Side-chain swaps in a minibinder against a single-strand binding protein

The starting design was a helical minibinder of 77 residues, lying across strands and loops of its target, a single-strand binding protein family member from Synergistales. All structures and changes in binding described here were computed, not measured.

Target sequence: MEDLTLKEKLGVNEVRVSGYLHFLSGESIKENRCGRYFQCSLRRDFIDINGEPRHDYLLMRTYDPQIEETLCSLEDGAPIYIEGEARSSLGSGKMYILIKSVTPLS

Starting design: GQEEYLRILEELKAALPENSSYFEVALYNIRNGIITSAGDVLETVNDVEDDIPNPTPEQRALIERIKAELRELRAQQ

The two are predicted to dock like this:
């Protein structure tokens, strides 16, 4: 069945991405309305539309202590695969990946 | 409440002239009742702090005082 209701179509939010784990130089453990969260980033290397090499650093966040433990058990630069959701901070508008799962690739 | 959140962010904005545009969304959302929790304001301060490459000792002290004030307000909610 390929017909989705508008509600179902608007419910799509899936991020699947791989790259290299990058720990932030500042504080990684913070708090907000939802409680304690851990932040880090995902470094992705790519060639842009002009043929130039570039690096992206995609902000990632988790409120799950098990995911935090997994990330903290890895070294900076470890290759990983992430499944999650695209989210943003209400006050700053900063986008981040809310991590649902982490798979080490090494 | 709202008055405290606006005061806090206006004070931080004044201390960070190179980052003043960062506060436009947050102040709008506070004024319009979209942001109503100290935790959302604290998250905003966290996001701003991440984007300051070399804060002065005065800016650092202000940020830490603001975070402490917001944590206190959050504990009362």
């Amino acid at each position: 069945m390929e017909d989705l209701t508008l509600k179902e179509k608007l419910g799509v939010n899936e991020v699947r991405v791989s790259g290299y784990l990058h720990f932030l130089s500042g504080e990684s453990i913070k708090e907000n309305r939802c409680g304690r969260y851990f932040q880090c980033s995902l470094r992705r290397d790519f060639i842009d539309i002009n043929g130039e090499p570039r690096h992206d650093y995609l902000l990632m966040r988790t409120y799950d202590p098990q995911i935090e433990e997994t990330l903290c058990s890895l070294e900076d630069g470890a290759p990983i695969y992430i499944e999650g959701e695209a989210r943003s901070s209400l006050g700053s508008g900063k986008m981040y990946i809310l991590i649902k799962s982490v798979t080490p690739l090494s | 409440g709202q008055e405290e959140y606006l005061r806090i962010l206006e004070e931080l904005k004044a201390a960070l002239p190179e980052n003043s545009s960062y506060f436009e969304v947050a102040l709008y959302n506070i004024r319009n009742g979209i942001i109503t929790s100290a935790g959302d304001v604290l998250e905003t301060v966290n996001d701003v702090e991440d984007d300051i490459p070399n804060p002065t000792p005065e800016q650092r002290a202000l940020i830490e005082r603001i975070k402490a004030e917001l944590r206190e307000l959050r504990a009362q909610q």

The binder's third helix ran through the middle of the interface. Its Glu43 formed a salt bridge with target Arg61, its Asp47 hydrogen-bonded to target Ser89 and Ser92, and its Asp40, Asp50 and Asp51 paired with target Arg33, Lys30 and Lys94, respectively. The second helix and the following loop rested against target Leu90 and Gly91, while the fourth helix met target Glu31. Each variant was built on and compared with the best design so far, called the reference.

The first variant combined Tyr22 to Phe, Gly39 to Met and Glu49 to Tyr. Tyr22 and Gly39 had only grazed the target, and Glu49 had made no lasting contact. The result was a predicted loss. Phe22 lay against target Ser92 and Met39 against target Glu31 to Arg33, but binder Ile34, Arg71 and Arg74 gave up contacts, suggesting that the added bulk displaced its neighbours.

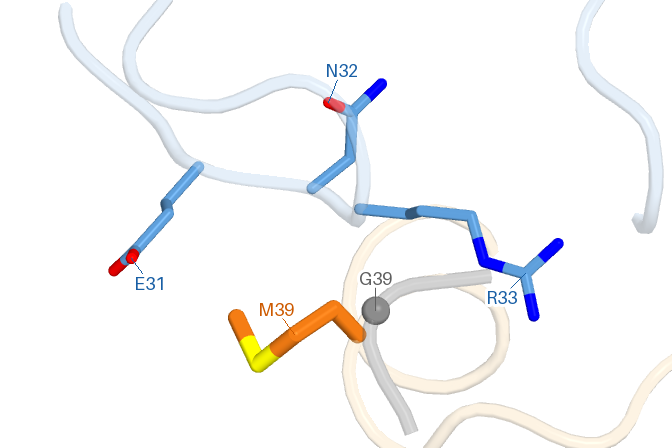
Gly39 to Met, with the old residue gray, the new one orange, and target Glu31, Asn32 and Arg33 blue. Throughout, dashed lines are the polar contacts of just the one model drawn; only those that persist from model to model count as bonds in the text.

Next came Ile35 to Thr and Glu43 to Thr. Ile35 had touched target Leu90, while Glu43 had engaged target Asn32 and Ser89 as well as Arg61. A large loss was predicted, and the binder could not be placed reliably. Threonine, short and uncharged, probably could not replace the glutamate.

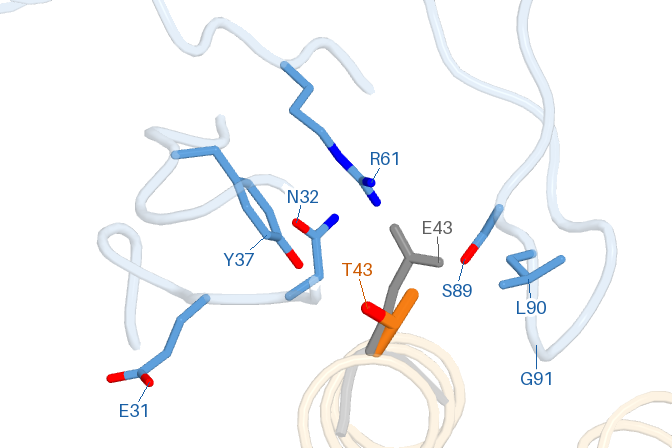
Glu43 to Thr near target Asn32, Arg61 and Ser89.

Another variant made the swaps Ser37 to Lys, Glu43 to Met and Arg71 to Leu. Ser37 had brushed target Arg33, and the other two had paired with target Arg61 and Glu31. This too gave a large predicted loss, with no dependable pose. Trading salt bridges for nonpolar side chains plausibly left target charges without partners.

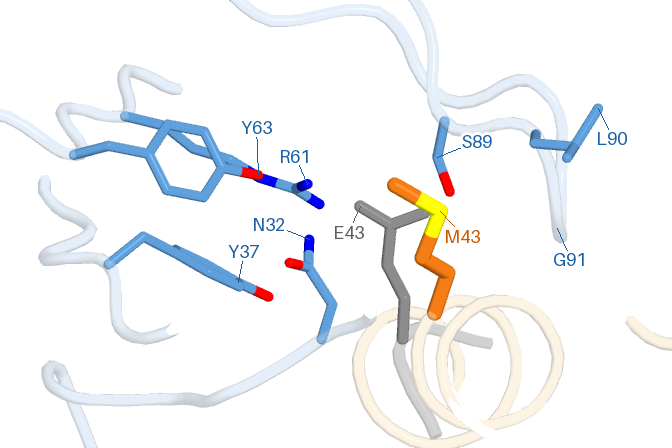
Glu43 to Met among target Asn32, Tyr37 and Arg61.

Asp40 to Ser, Glu43 to Phe and Arg71 to Glu changed the partners of target Arg33, Arg61 and Glu31. The predicted loss was large and the pose uncertain. Besides removing favorable charge pairs, the swaps may have set an acid against target Glu31.

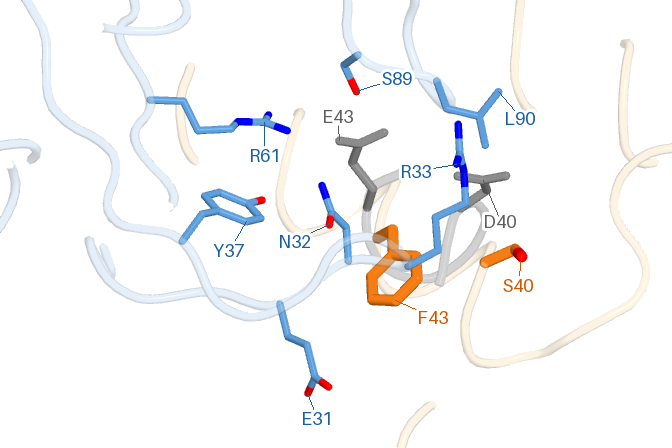
Glu43 to Phe and Asp40 to Ser near target Asn32, Arg33 and Arg61.

Val25 to Lys, Ala26 to Lys and Ile35 to Val altered the edge where the first two residues met target Gly91 and the third met target Leu90. A large predicted loss followed, without a clear placement. A lysine at position 26 may have been too long for such a close approach to the target backbone.

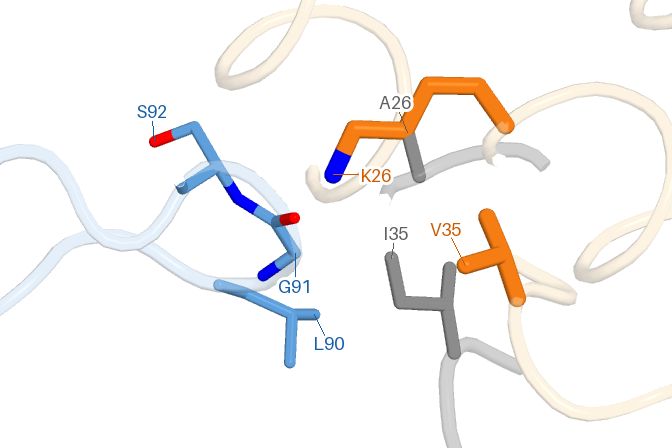
Ala26 to Lys and Ile35 to Val beside target Leu90, Gly91 and Ser92.

Along the third helix, Leu42 to Arg, Glu43 to Leu and Asp50 to Tyr replaced residues that had contacted target Glu31, Arg61 and Lys30. The variant showed a large predicted loss and found no convincing pose, probably because acids facing basic target residues were gone.

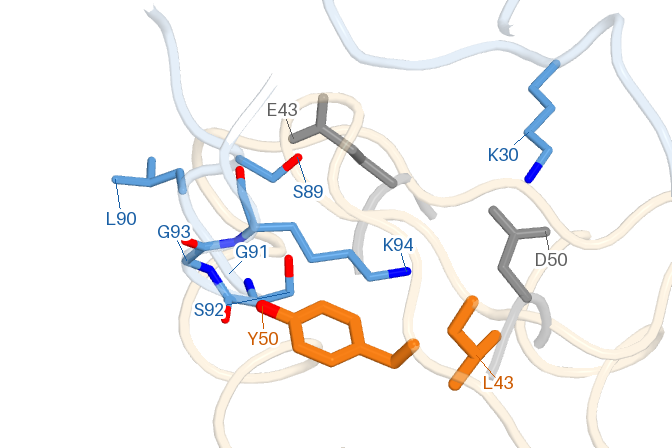
Glu43 to Leu and Asp50 to Tyr, laid onto the reference pose, with target Lys30, Ser89 and Lys94.

Asn29 to Ala came with Asp47 to Leu. Asn29 had hydrogen-bonded to the backbone of target Leu90, and Asp47 to target Ser89 and Ser92. The prediction was a large loss, with the placement unresolved. Neither new side chain can form hydrogen bonds, which was the likely cause.

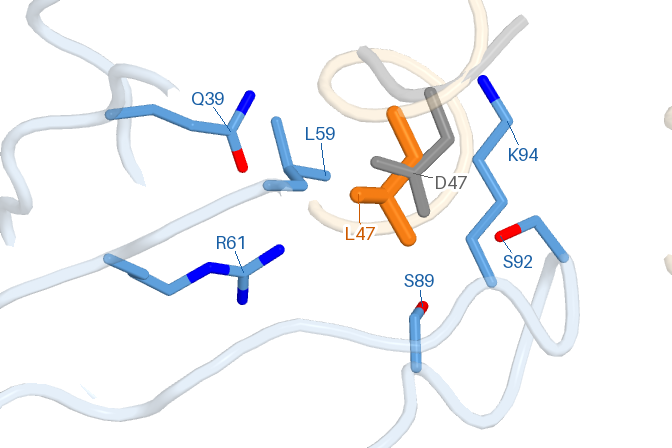
Asp47 to Leu near target Ser89, Ser92 and Lys94.

The next variant carried Gly39 to Lys, Asn46 to Ser and Asp50 to Glu. Gly39 had skimmed target Asn32 and Arg33, Asn46 had hydrogen-bonded to target Tyr37 and the Glu31 backbone, and Asp50 had paired with target Lys30. It brought a predicted loss. Lys39 formed a salt bridge with target Glu31, and Glu50 with target Lys30 and Lys94, but Ser46 bonded only to target Lys30, and binder Leu42, Glu43 and Arg71 lost some packing. The added charge pairs apparently did not repay what was disturbed.

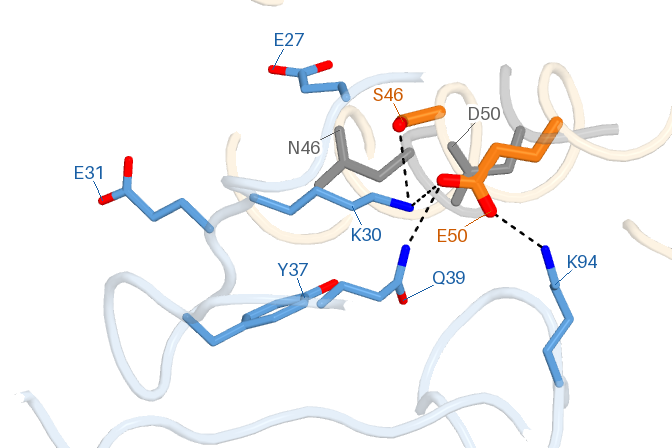
Asp50 to Glu and Asn46 to Ser with target Lys30, Tyr37, Gln39 and Lys94.

Ala26 to Gln and Glu43 to Gln changed a residue whose backbone bonded to target Gly91 and the acid facing target Arg61. A loss was predicted. Gln43 hydrogen-bonded to target Asn32, Tyr37 and Arg61 but offered no charge, while Gln26 made only glancing contact and binder Asn29 lost its bond to target Leu90. Glutamine seemed a partial substitute for Glu43, though either swap could have caused the loss.

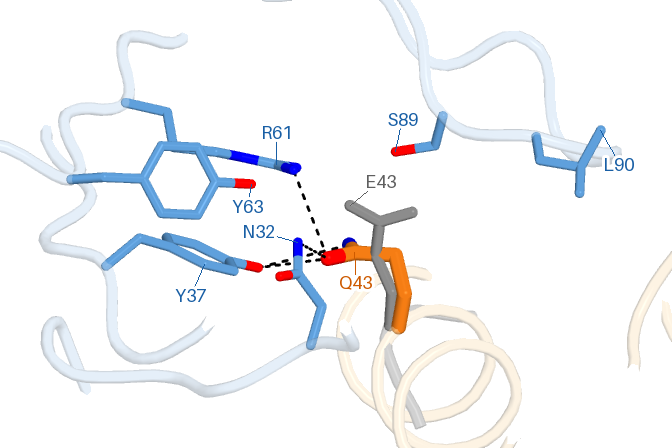
Glu43 to Gln among target Asn32, Tyr37 and Arg61.

Tyr22 to Phe, Asn29 to Ala and Glu43 to Leu were then combined. Tyr22 had lain at the fringe, while the others had held target Leu90 and Arg61. The outcome was a large predicted loss with no trustworthy pose, consistent with a need for those polar contacts.

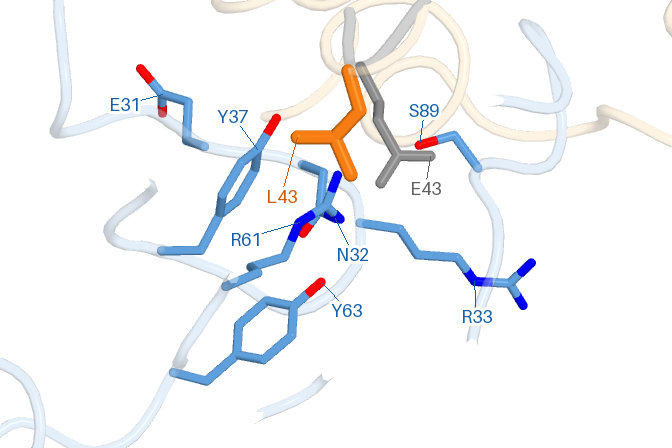
Glu43 to Leu, laid onto the reference pose, near target Asn32, Tyr37 and Arg61.

Asn29 to Lys came with Arg74 to Met. Asn29 had bonded to the backbone of target Leu90, and Arg74 to target Glu31 and the Asn32 backbone. This gave a predicted gain, and the variant replaced the starting design as the reference. Lys29 kept the backbone hydrogen bond, and Met74 settled against target Glu31 and Asn32, although binder Ala26 let go of target Gly91. Packing apparently could stand in for the salt bridge at position 74, but neither swap was tested alone.

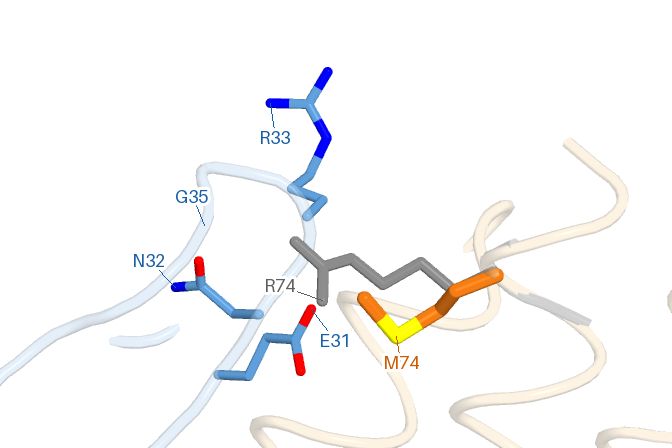
Arg74 to Met beside target Glu31 and Asn32.

Val25 to Lys, Ser37 to Lys and Asn46 to Tyr followed. In this reference Val25 had no stable contact, Ser37 brushed target Arg33, and Asn46 engaged target Lys30, Glu31 and Tyr37. A gain was predicted, and all three swaps were kept. Lys37 lay against target Arg33, Lys25 hardly reached the target, and Tyr46 packed against target Lys30 without the old hydrogen bonds. An aromatic ring may suit the long hydrocarbon stem of that lysine. Both lysine swaps had appeared in earlier losses, so their companions there were the likelier cause.

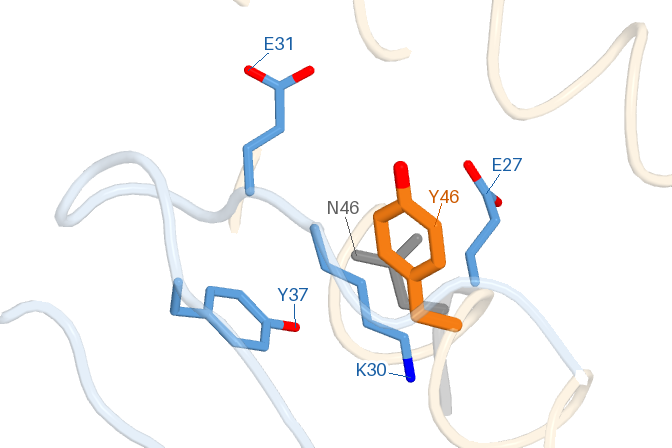
Asn46 to Tyr with target Lys30, Glu31 and Tyr37.

Ala26 to Ser, Gly39 to Ser and Lys67 to Leu came next. Ala26 had been back against target Gly91, Gly39 had grazed target Glu31 to Arg33, and Lys67 had paired with target Glu27. The predicted loss was large. Ser26 bonded to the backbone of target Gly91 and Ser39 touched target Asn32, but Leu67 made no lasting contact, and binder Asp40 and Leu42 lost their earlier packing. The missing salt bridge and crowding at position 39 may both have contributed.

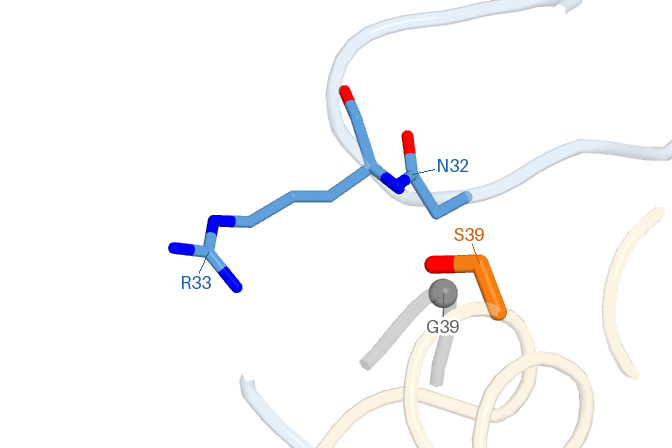
Gly39 to Ser beside target Asn32 and Arg33.

Another variant joined Tyr46 to Arg, Glu49 to Asp and Asp50 to Asn. Tyr46 and Asp50 had both contacted target Lys30, while Glu49 had sat near the like charge of target Glu27. A large predicted loss left the binder without a reliable pose. Adding a positive charge and removing a negative one probably made this patch unfavorable for target Lys30.

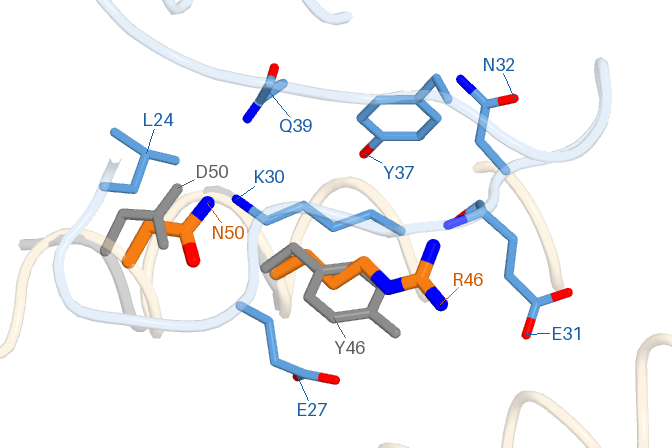
Asp50 to Asn and Tyr46 to Arg, laid onto the reference pose, near target Glu27, Lys30 and Tyr37.

Ala26 to Gly, Glu49 to Gln and Ile66 to Phe were tried together. Ala26 had rested on target Gly91, Glu49 had faced target Glu27, and Ile66 had made no consistent contact. The variant showed a predicted gain and became the reference. Gln49 hydrogen-bonded to target Glu27, plausibly turning repulsion into attraction. Gly26 scarcely met the target and Phe66 had no steady partner there, so contacts did not explain any part they played.

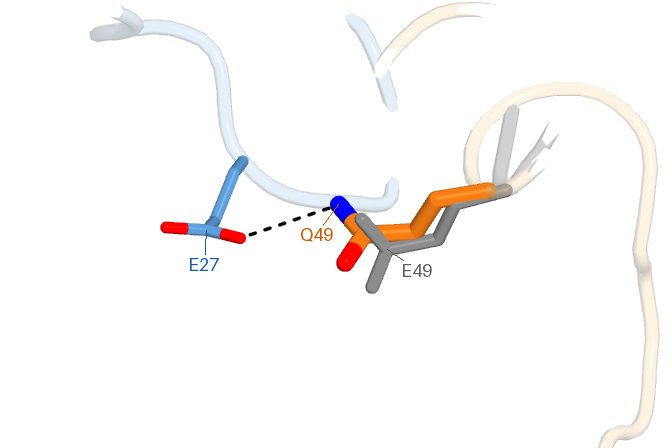
Glu49 to Gln beside target Glu27.

Gly39 to Glu was paired with Asp47 to Glu. Gly39 had lain near target Asn32, and Asp47 had engaged target Ser89, Ser92 and Lys94. The result was a large predicted loss with an uncertain pose. Glutamate kept the charge at position 47 but may have overshot the serines, and it may also have crowded position 39.

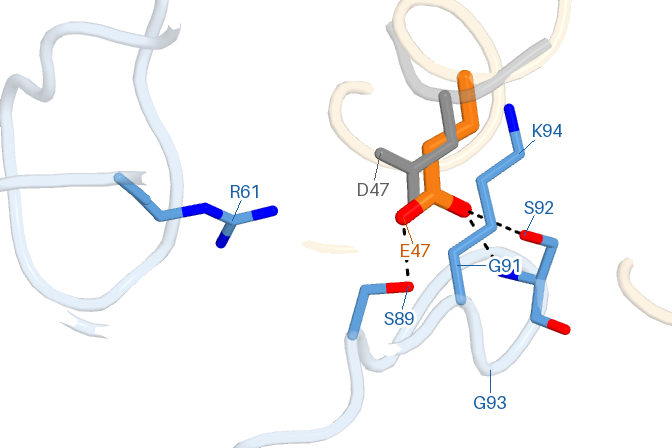
Asp47 to Glu near target Ser89, Ser92 and Lys94.

The best design overall carried Val25 to Lys, Ala26 to Gly, Asn29 to Lys, Ser37 to Lys, Asn46 to Tyr, Glu49 to Gln, Ile66 to Phe and Arg74 to Met. It showed a large predicted gain over the start, and its interface was modelled with confidence.

Final design: GQEEYLRILEELKAALPENSSYFEKGLYKIRNGIITKAGDVLETVYDVQDDIPNPTPEQRALIERFKAELRELMAQQ

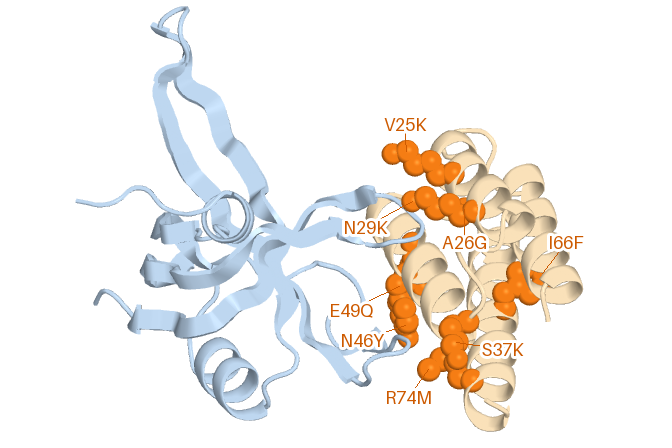
The final complex, with the target pale blue, the binder pale orange and the side chains that differ from the start as orange spheres.

Because swaps always came in groups, the lessons for single positions remained inferences. The predictions favored an acidic third helix, with Glu43 facing target Arg61, Asp47 at target Ser89 and Ser92, and Asp40, Asp50 and Asp51 meeting target Arg33, Lys30 and Lys94. Around that core they favored Ile35 and a hydrogen-bond donor at position 29 for target Leu90, Tyr46 against target Lys30, Leu42 and Met74 against target Glu31, and a neutral Gln49 and positive Lys67 by target Glu27. They disfavored every variant that replaced Glu43, Asp47 or Asp50, even with a close relative, and every variant that enlarged binder position 26 or 39, even when it added contacts.